# A minibinder at the surface of ZapC

Target, the cell division protein ZapC from Celerinatantimonas (possibly a single domain): MLLHPNKNWHWLFDSKLQRMTLLLGEQMQFVSELEGRKMSSAASQAGEFTCEQTQDYLYLLEVLEGIDWPDPIKVQTALNALTMKYYHKPMMPQSWFFVQGSEMQPCQFGELIQLKTQKSLAWFMVVEAEPTSALCMYLDKELWLSDAKSMSQFDVIKVMRDRIIEPESVKQYARAV

Starting binder, a minibinder of 74 residues: DKIFYFFLYPGSFDEEMVEKIEKVIEKLKEDYGMEFKSEDSIKDMIEYVVYLYEEEGIDSVDELLVLALERLQE

Co-folded model of the target and the binder:
């Protein structure tokens, strides 16, 4: 079952969990992967789930509709992407982990792309597109960037857009469990 | 969490019902990334799922989960 925004949706930083959360109503909250130490100053003003965020959320669900994923995973993906877009602190590009292509690729918010390490081709969602770079959210379980550094699901990394690989079909992508 | 169930319904637990309730709560937490805001919220959800199972005859984990999610959005 997909979740739909309503009047009860409200952002809150949970200091006990050290996570940005989304209150869903009186009984439940969604716990994002955004840790307190990685939050931007905008997070201190977080509260209302805005009309812009509703439009973004529904758009992300449309993008994910083309992928054969369980609805819970689509919900978590969309909500974490919003959390990272609106409340993650600024990052510097760390493009050296990924193979450089011949040209800067176009990209947009919500687009599913691939980045290539020395060992693997990995799936990401663009959560913020800039003129020369993109903030990218990792979609699978674990990606080793080097012998000493890895990304977990929904971790973000900023890269120059000449690392972006446009996939031929997103329908080939299946979420690893 | 099982202690919480047993405290509410000692000696009358249907073991199949308990397993289905645990699965619904697990799916809310693991599959949706949710947390209950209080122990009263967990208790209220358990009572609602017990009602659905025992009084409405709903025994599908997937159907129980859908009804739980609909209630959470009210």

The site on the target includes a strand edge around Gln27 to Val31, a helical patch formed by Pro72, Ile73, Val75 and Gln76, and the N-terminal residues Met1 and Leu3. The binder lays a short strand along that edge, sets its second helix against the patch and reaches Met1 with its fourth helix.

All structures and effects on binding here are computed from a model of the interface, and none is measured. Each round makes substitutions in the binder, starting from the running best.

## The second helix and its surroundings

Relative to the starting design, Asp31→Arg weakens the predicted association. Asp31 rests on the target's Pro72 and hydrogen-bonds through its backbone to Gln76. Arginine is longer and oppositely charged, but the variant has no reliable pose to show whether either property matters.

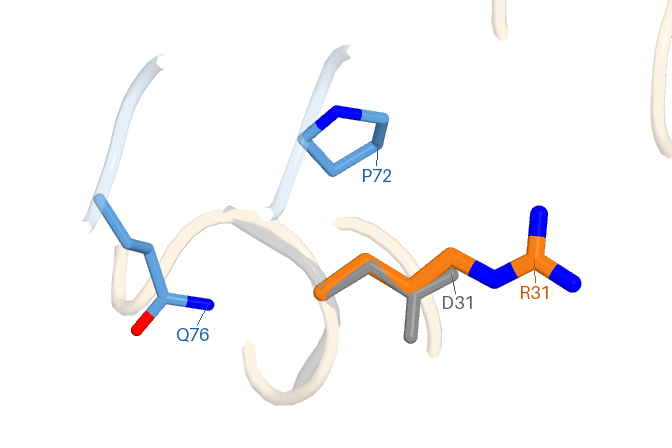
Asp31→Arg near the target's Pro72 and Gln76, with the old side chain gray, the new one orange and target residues blue. In every panel, a dashed line is a polar contact in that particular model; a bond that most other predictions lack is treated as absent in the text.

Round two examines Tyr32→Asp + Leu69→Ile + Glu70→Asn + Glu74→Asp. Predicted binding is diminished, and the model cannot place the binder with confidence. Tyr32 normally covers the target's Leu3, Pro72 and Val75 and hydrogen-bonds to the Met1 backbone. A short carboxylate is a poor replacement on this nonpolar surface, although Leu69 and Glu70 also touch Met1 and their loss may contribute.

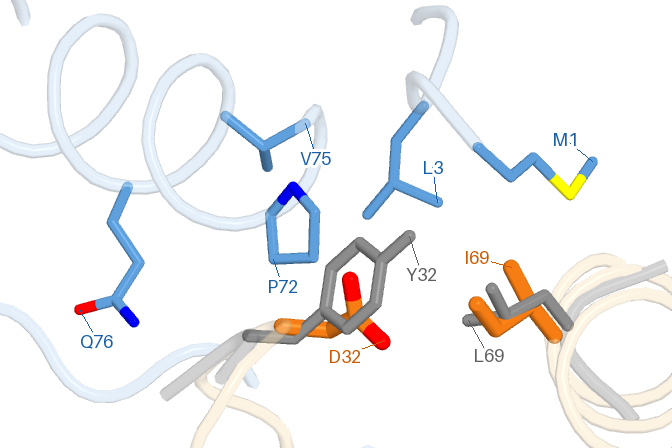
Tyr32→Asp and Leu69→Ile, laid onto the earlier pose, near the target's Met1, Leu3, Pro72 and Val75.

If Asp31→Thr + Met34→Thr + Ser41→His + Glu74→His is introduced, binding is expected to weaken. Again no dependable pose emerges. Met34 lies against the target's Leu3, Leu24 and Met28, which a short threonine probably cannot span, but the round does not isolate that change.

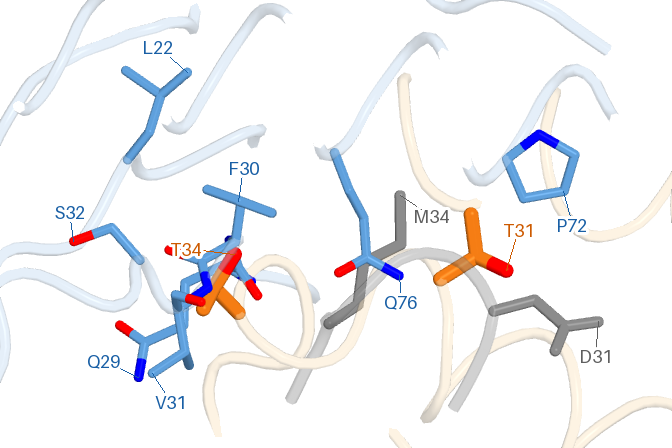
Met34→Thr and Asp31→Thr, laid onto the earlier pose, near the target's Gln29, Phe30, Val31, Pro72 and Gln76.

The effect of Glu30→Tyr + Tyr32→Gln + Gln73→His + Glu74→Tyr is unfavorable for predicted binding, and the placement remains uncertain. Three of the original residues only graze the target, so losing the Tyr32 ring is a plausible, unproven cause.

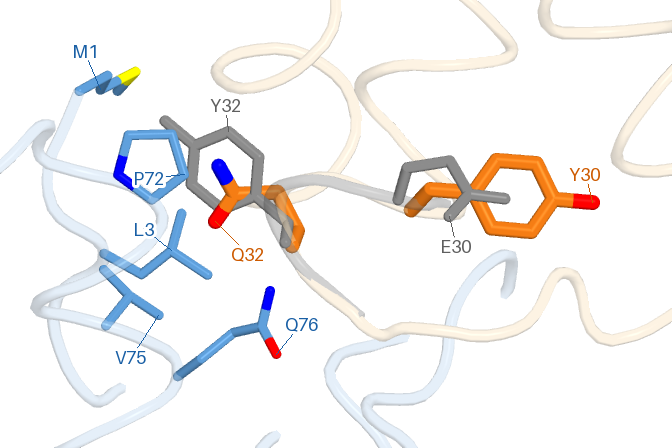
Tyr32→Gln and Glu30→Tyr, laid onto the earlier pose, near the target's Met1, Leu3, Pro72, Val75 and Gln76.

Relative to the running best, still the starting design, Asp31→Leu weakens the modelled association. Leucine might seem suited to the target's Pro72 ring, yet no trustworthy pose results. The position may prefer a polar group beside the target's Gln76.

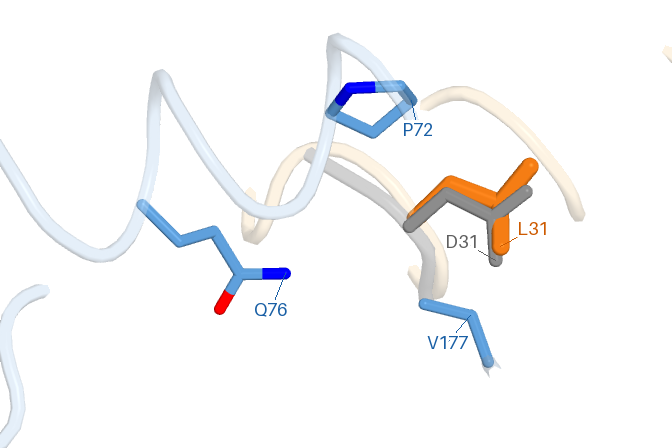
Asp31→Leu near the target's Pro72, Gln76 and Val177.

Round six examines Lys27→Ile. Predicted binding is greatly enhanced, and this variant becomes the running best. Lysine makes no lasting contact, whereas isoleucine sits against the target's Pro72. The binder's Asp31 also reaches the target's Ile73, and Leu69 reaches Leu3. A compact hydrocarbon suits a proline ring and may help seat the whole helix.

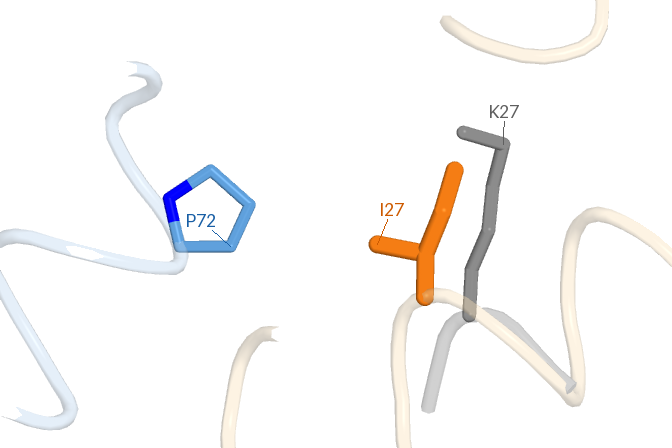
Lys27→Ile beside the target's Pro72.

## The fourth helix and the strand edge

If Gln73→Ser is introduced, binding is predicted to weaken. The backbone hydrogen bond from Gln73 to the target's Asn8 disappears, and serine only brushes Asn6 and Asn8. The side chain may influence how the end of this helix settles.

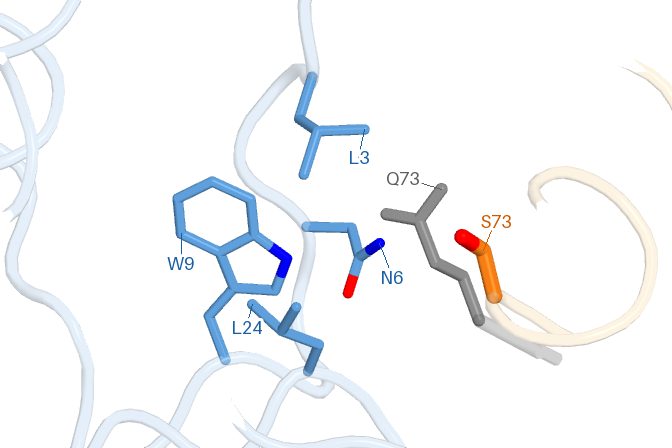
Gln73→Ser near the target's Leu3, Asn6, Trp9 and Leu24.

The computed effect of Glu26→Asn + Lys37→Val + Ser41→Ala + Gln73→Ser is favorable, and all four are carried forward. Val37 keeps the backbone pairing with the target's Gln27 and the contacts with Gln27, Met28 and Gln29, while losing Leu23. Its branched side chain suits an extended backbone. Ala41 stays against Gln27, and Asn26 has no persistent contact.

Ser73 now hydrogen-bonds to the target's Asn6 and, through its backbone, to Asn8, so its behavior appears to depend on its companions. No single substitution can take the credit, and the gain comes even though several contacts with the helical patch lapse, including that of Ile27.

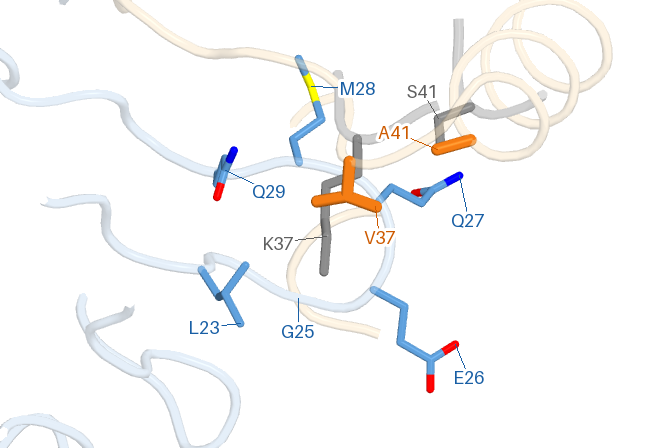
Lys37→Val and Ser41→Ala beside the target's Leu23, Gln27, Met28 and Gln29.

Relative to the new running best, Gly33→Val + Ala41→Glu + Arg71→Lys + Glu74→Asp greatly weakens the predicted association. Val33 keeps the backbone bond to the target's Val31 and adds contact with Gln76, but Val37 leaves the target's Gln29 and Ser73 loses Asn8. Valine may strain a turn suited to glycine, or glutamate may crowd Gln27; the round cannot separate these possibilities.

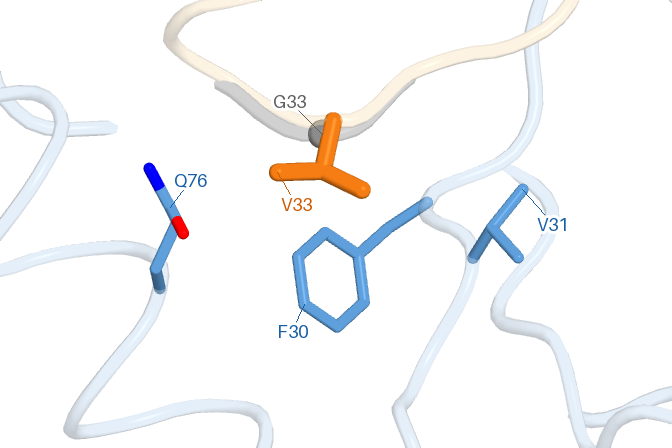
Gly33→Val near the target's Phe30, Val31 and Gln76.

Round ten examines Leu72→Phe. Modelled binding is diminished. Leucine lies against the target's Met28, while phenylalanine meets Gln27 instead, and Ser73 loses its hydrogen bonds to the target's Asn6 and Asn8. The rigid ring probably shifts the helix end, at a cost that new contacts elsewhere do not repay.

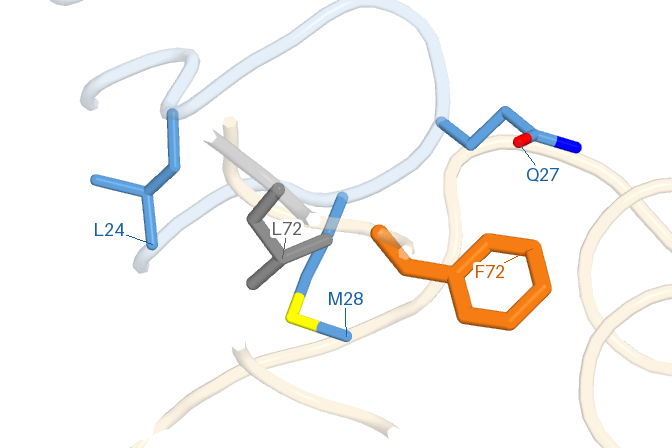
Leu72→Phe near the target's Leu24, Gln27 and Met28.

If Glu35→Gly is introduced, binding is expected to weaken sharply. The backbone pairing with the target's Gln29 survives, but the side-chain contact with Val31 is gone, as is the bond from Ser73 to Asn8. Glutamate's methylene groups can cover a nonpolar neighbor, and glycine probably also makes the strand too flexible.

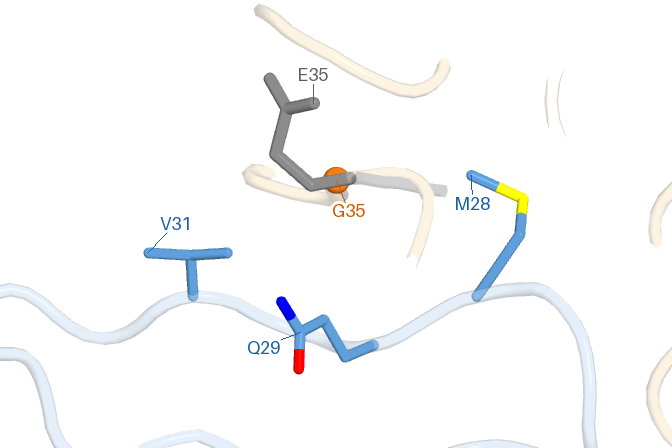
Glu35→Gly opposite the target's Met28, Gln29 and Val31.

The predicted effect of Ala41→Leu is strongly unfavorable. Both residues touch the target's Gln27, but with leucine the binder's Leu28 leaves Met28, Val37 leaves Gln29 and Ser73 loses Asn6. Although contacts return at the helical patch, the larger side chain seems to wedge the binder away from the strand edge. This would also fit the earlier losses with histidine and glutamate here.

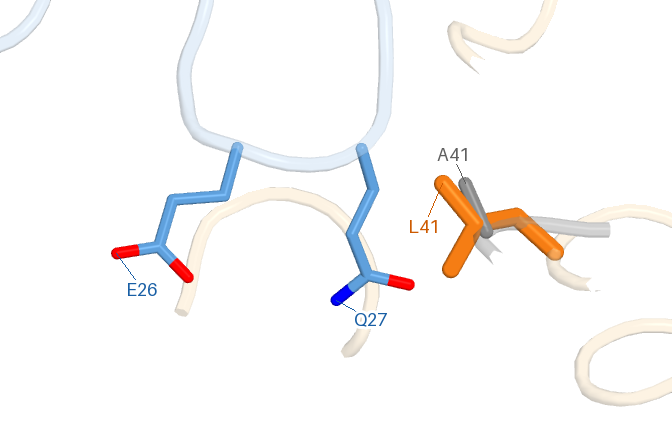
Ala41→Leu beside the target's Glu26 and Gln27.

## Around the rim of the interface

Relative to the running best, Asp44→Gln weakens the computed association. Aspartate scarcely reaches the target's Gln27, and glutamine forms a hydrogen bond to it. Ser73 loses its bond to Asn6, but other contacts are gained, so the contacts do not clearly explain the result. An added hydrogen bond can be worth little when it merely replaces one to water.

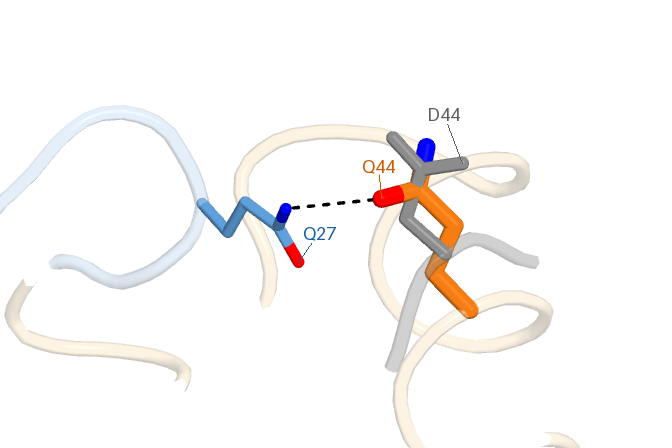
Asp44→Gln beside the target's Gln27.

Round fourteen examines Ser73→Asp. Predicted binding is diminished. Aspartate keeps a hydrogen bond to the target's Asn6, but the backbone bond to Asn8 is lost, as it is in round seven. That loss, or the cost of partly burying a charge, may outweigh the contacts gained elsewhere.

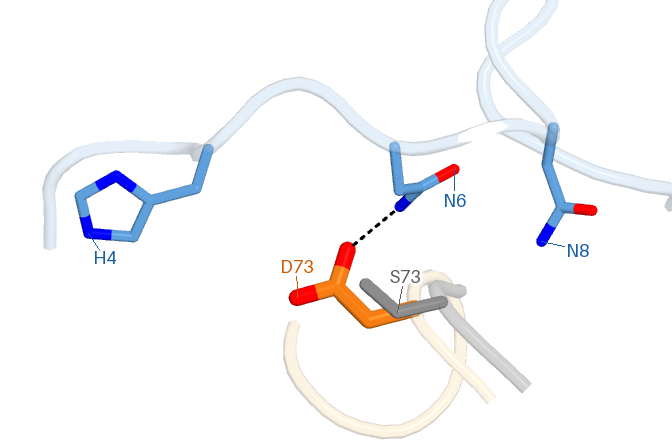
Ser73→Asp near the target's His4, Asn6 and Asn8.

If Asp31→Gln is introduced, binding is expected to stay about the same, and Asp31 is retained. Glutamine preserves both the contact with the target's Pro72 and the backbone bond to Gln76. A negative charge therefore seems unnecessary. A moderately sized polar residue may be enough, although arginine and leucine are tested only in the starting design.

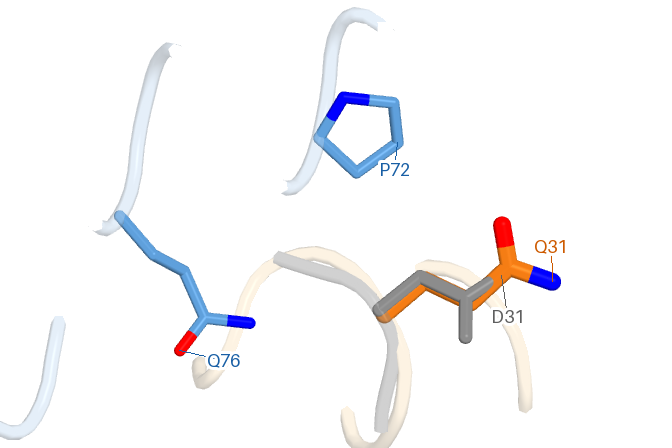
Asp31→Gln near the target's Pro72 and Gln76.

The effect of Ser73→Thr is favorable for predicted binding, and the variant becomes the running best. Threonine gives up the bond to the target's Asn6, keeps the backbone bond to Asn8 and nestles against Leu24, plausibly through its extra methyl group. At the helical patch, the binder's Ile27 regains Pro72, Glu30 bonds through its backbone to Gln76, and Asp31 reaches Ile73.

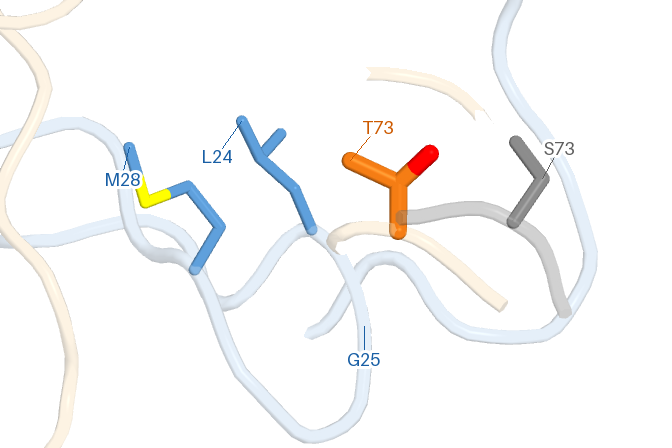
Ser73→Thr, with the old binder laid onto the new pose, near the target's Leu24, Gly25 and Met28.

Relative to the running best, Ile27→Met + Met34→Asn + Val66→Tyr + Leu69→Tyr greatly weakens the predicted association, leaving no credible pose. The original residues all make nonpolar contacts with the target: Ile27 with Pro72, Met34 with Leu24 and Met28, and Val66 and Leu69 with Met1. A polar asparagine and two bulky rings could each disrupt this packing, but their shares are unknown.

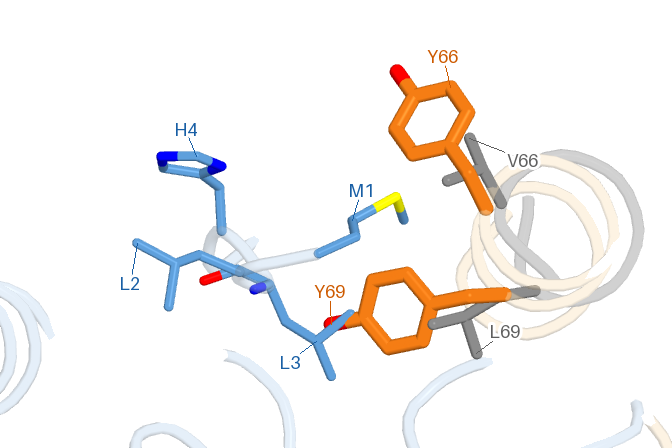
Leu69→Tyr and Val66→Tyr, laid onto the earlier pose, near the target's Met1, Leu2, Leu3 and His4.

## The whole interface

The best design comes from round sixteen and carries Glu26→Asn + Lys27→Ile + Lys37→Val + Ser41→Ala + Gln73→Thr. Its interface is modelled with confidence, and it is predicted to bind far better than the starting design.

Its sequence: DKIFYFFLYPGSFDEEMVEKIEKVINILKEDYGMEFVSEDAIKDMIEYVVYLYEEEGIDSVDELLVLALERLTE

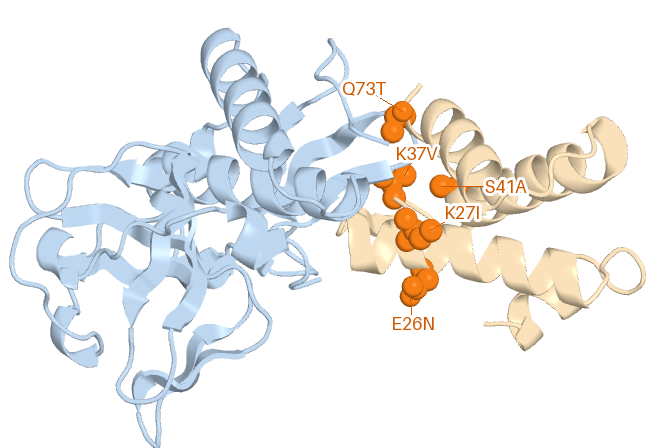
The final complex, with the target pale blue, the binder pale orange and the side chains that differ from the start as orange spheres.

At the target's helical patch, the predictions favor isoleucine at binder position 27 against Pro72, and aspartate or glutamine at 31. Along the strand edge, they favor backbone pairing through binder positions 33, 35 and 37, a side chain at 35 that covers the target's Val31, and a small residue at 41. On the fourth helix, they favor Leu72 against the target's Met28, and Thr73, which combines contact with Leu24 and a backbone bond to Asn8.

The binder's Tyr32, Met34, Val66 and Leu69 cover the nonpolar surface around the target's Met1, Leu3 and Leu24. They and Gly33 appear worth keeping, although they are only ever changed in groups. The predictions disfavor arginine or leucine at 31, glycine at 35, bulk at 41, glutamine at 44, phenylalanine at 72 and aspartate at 73.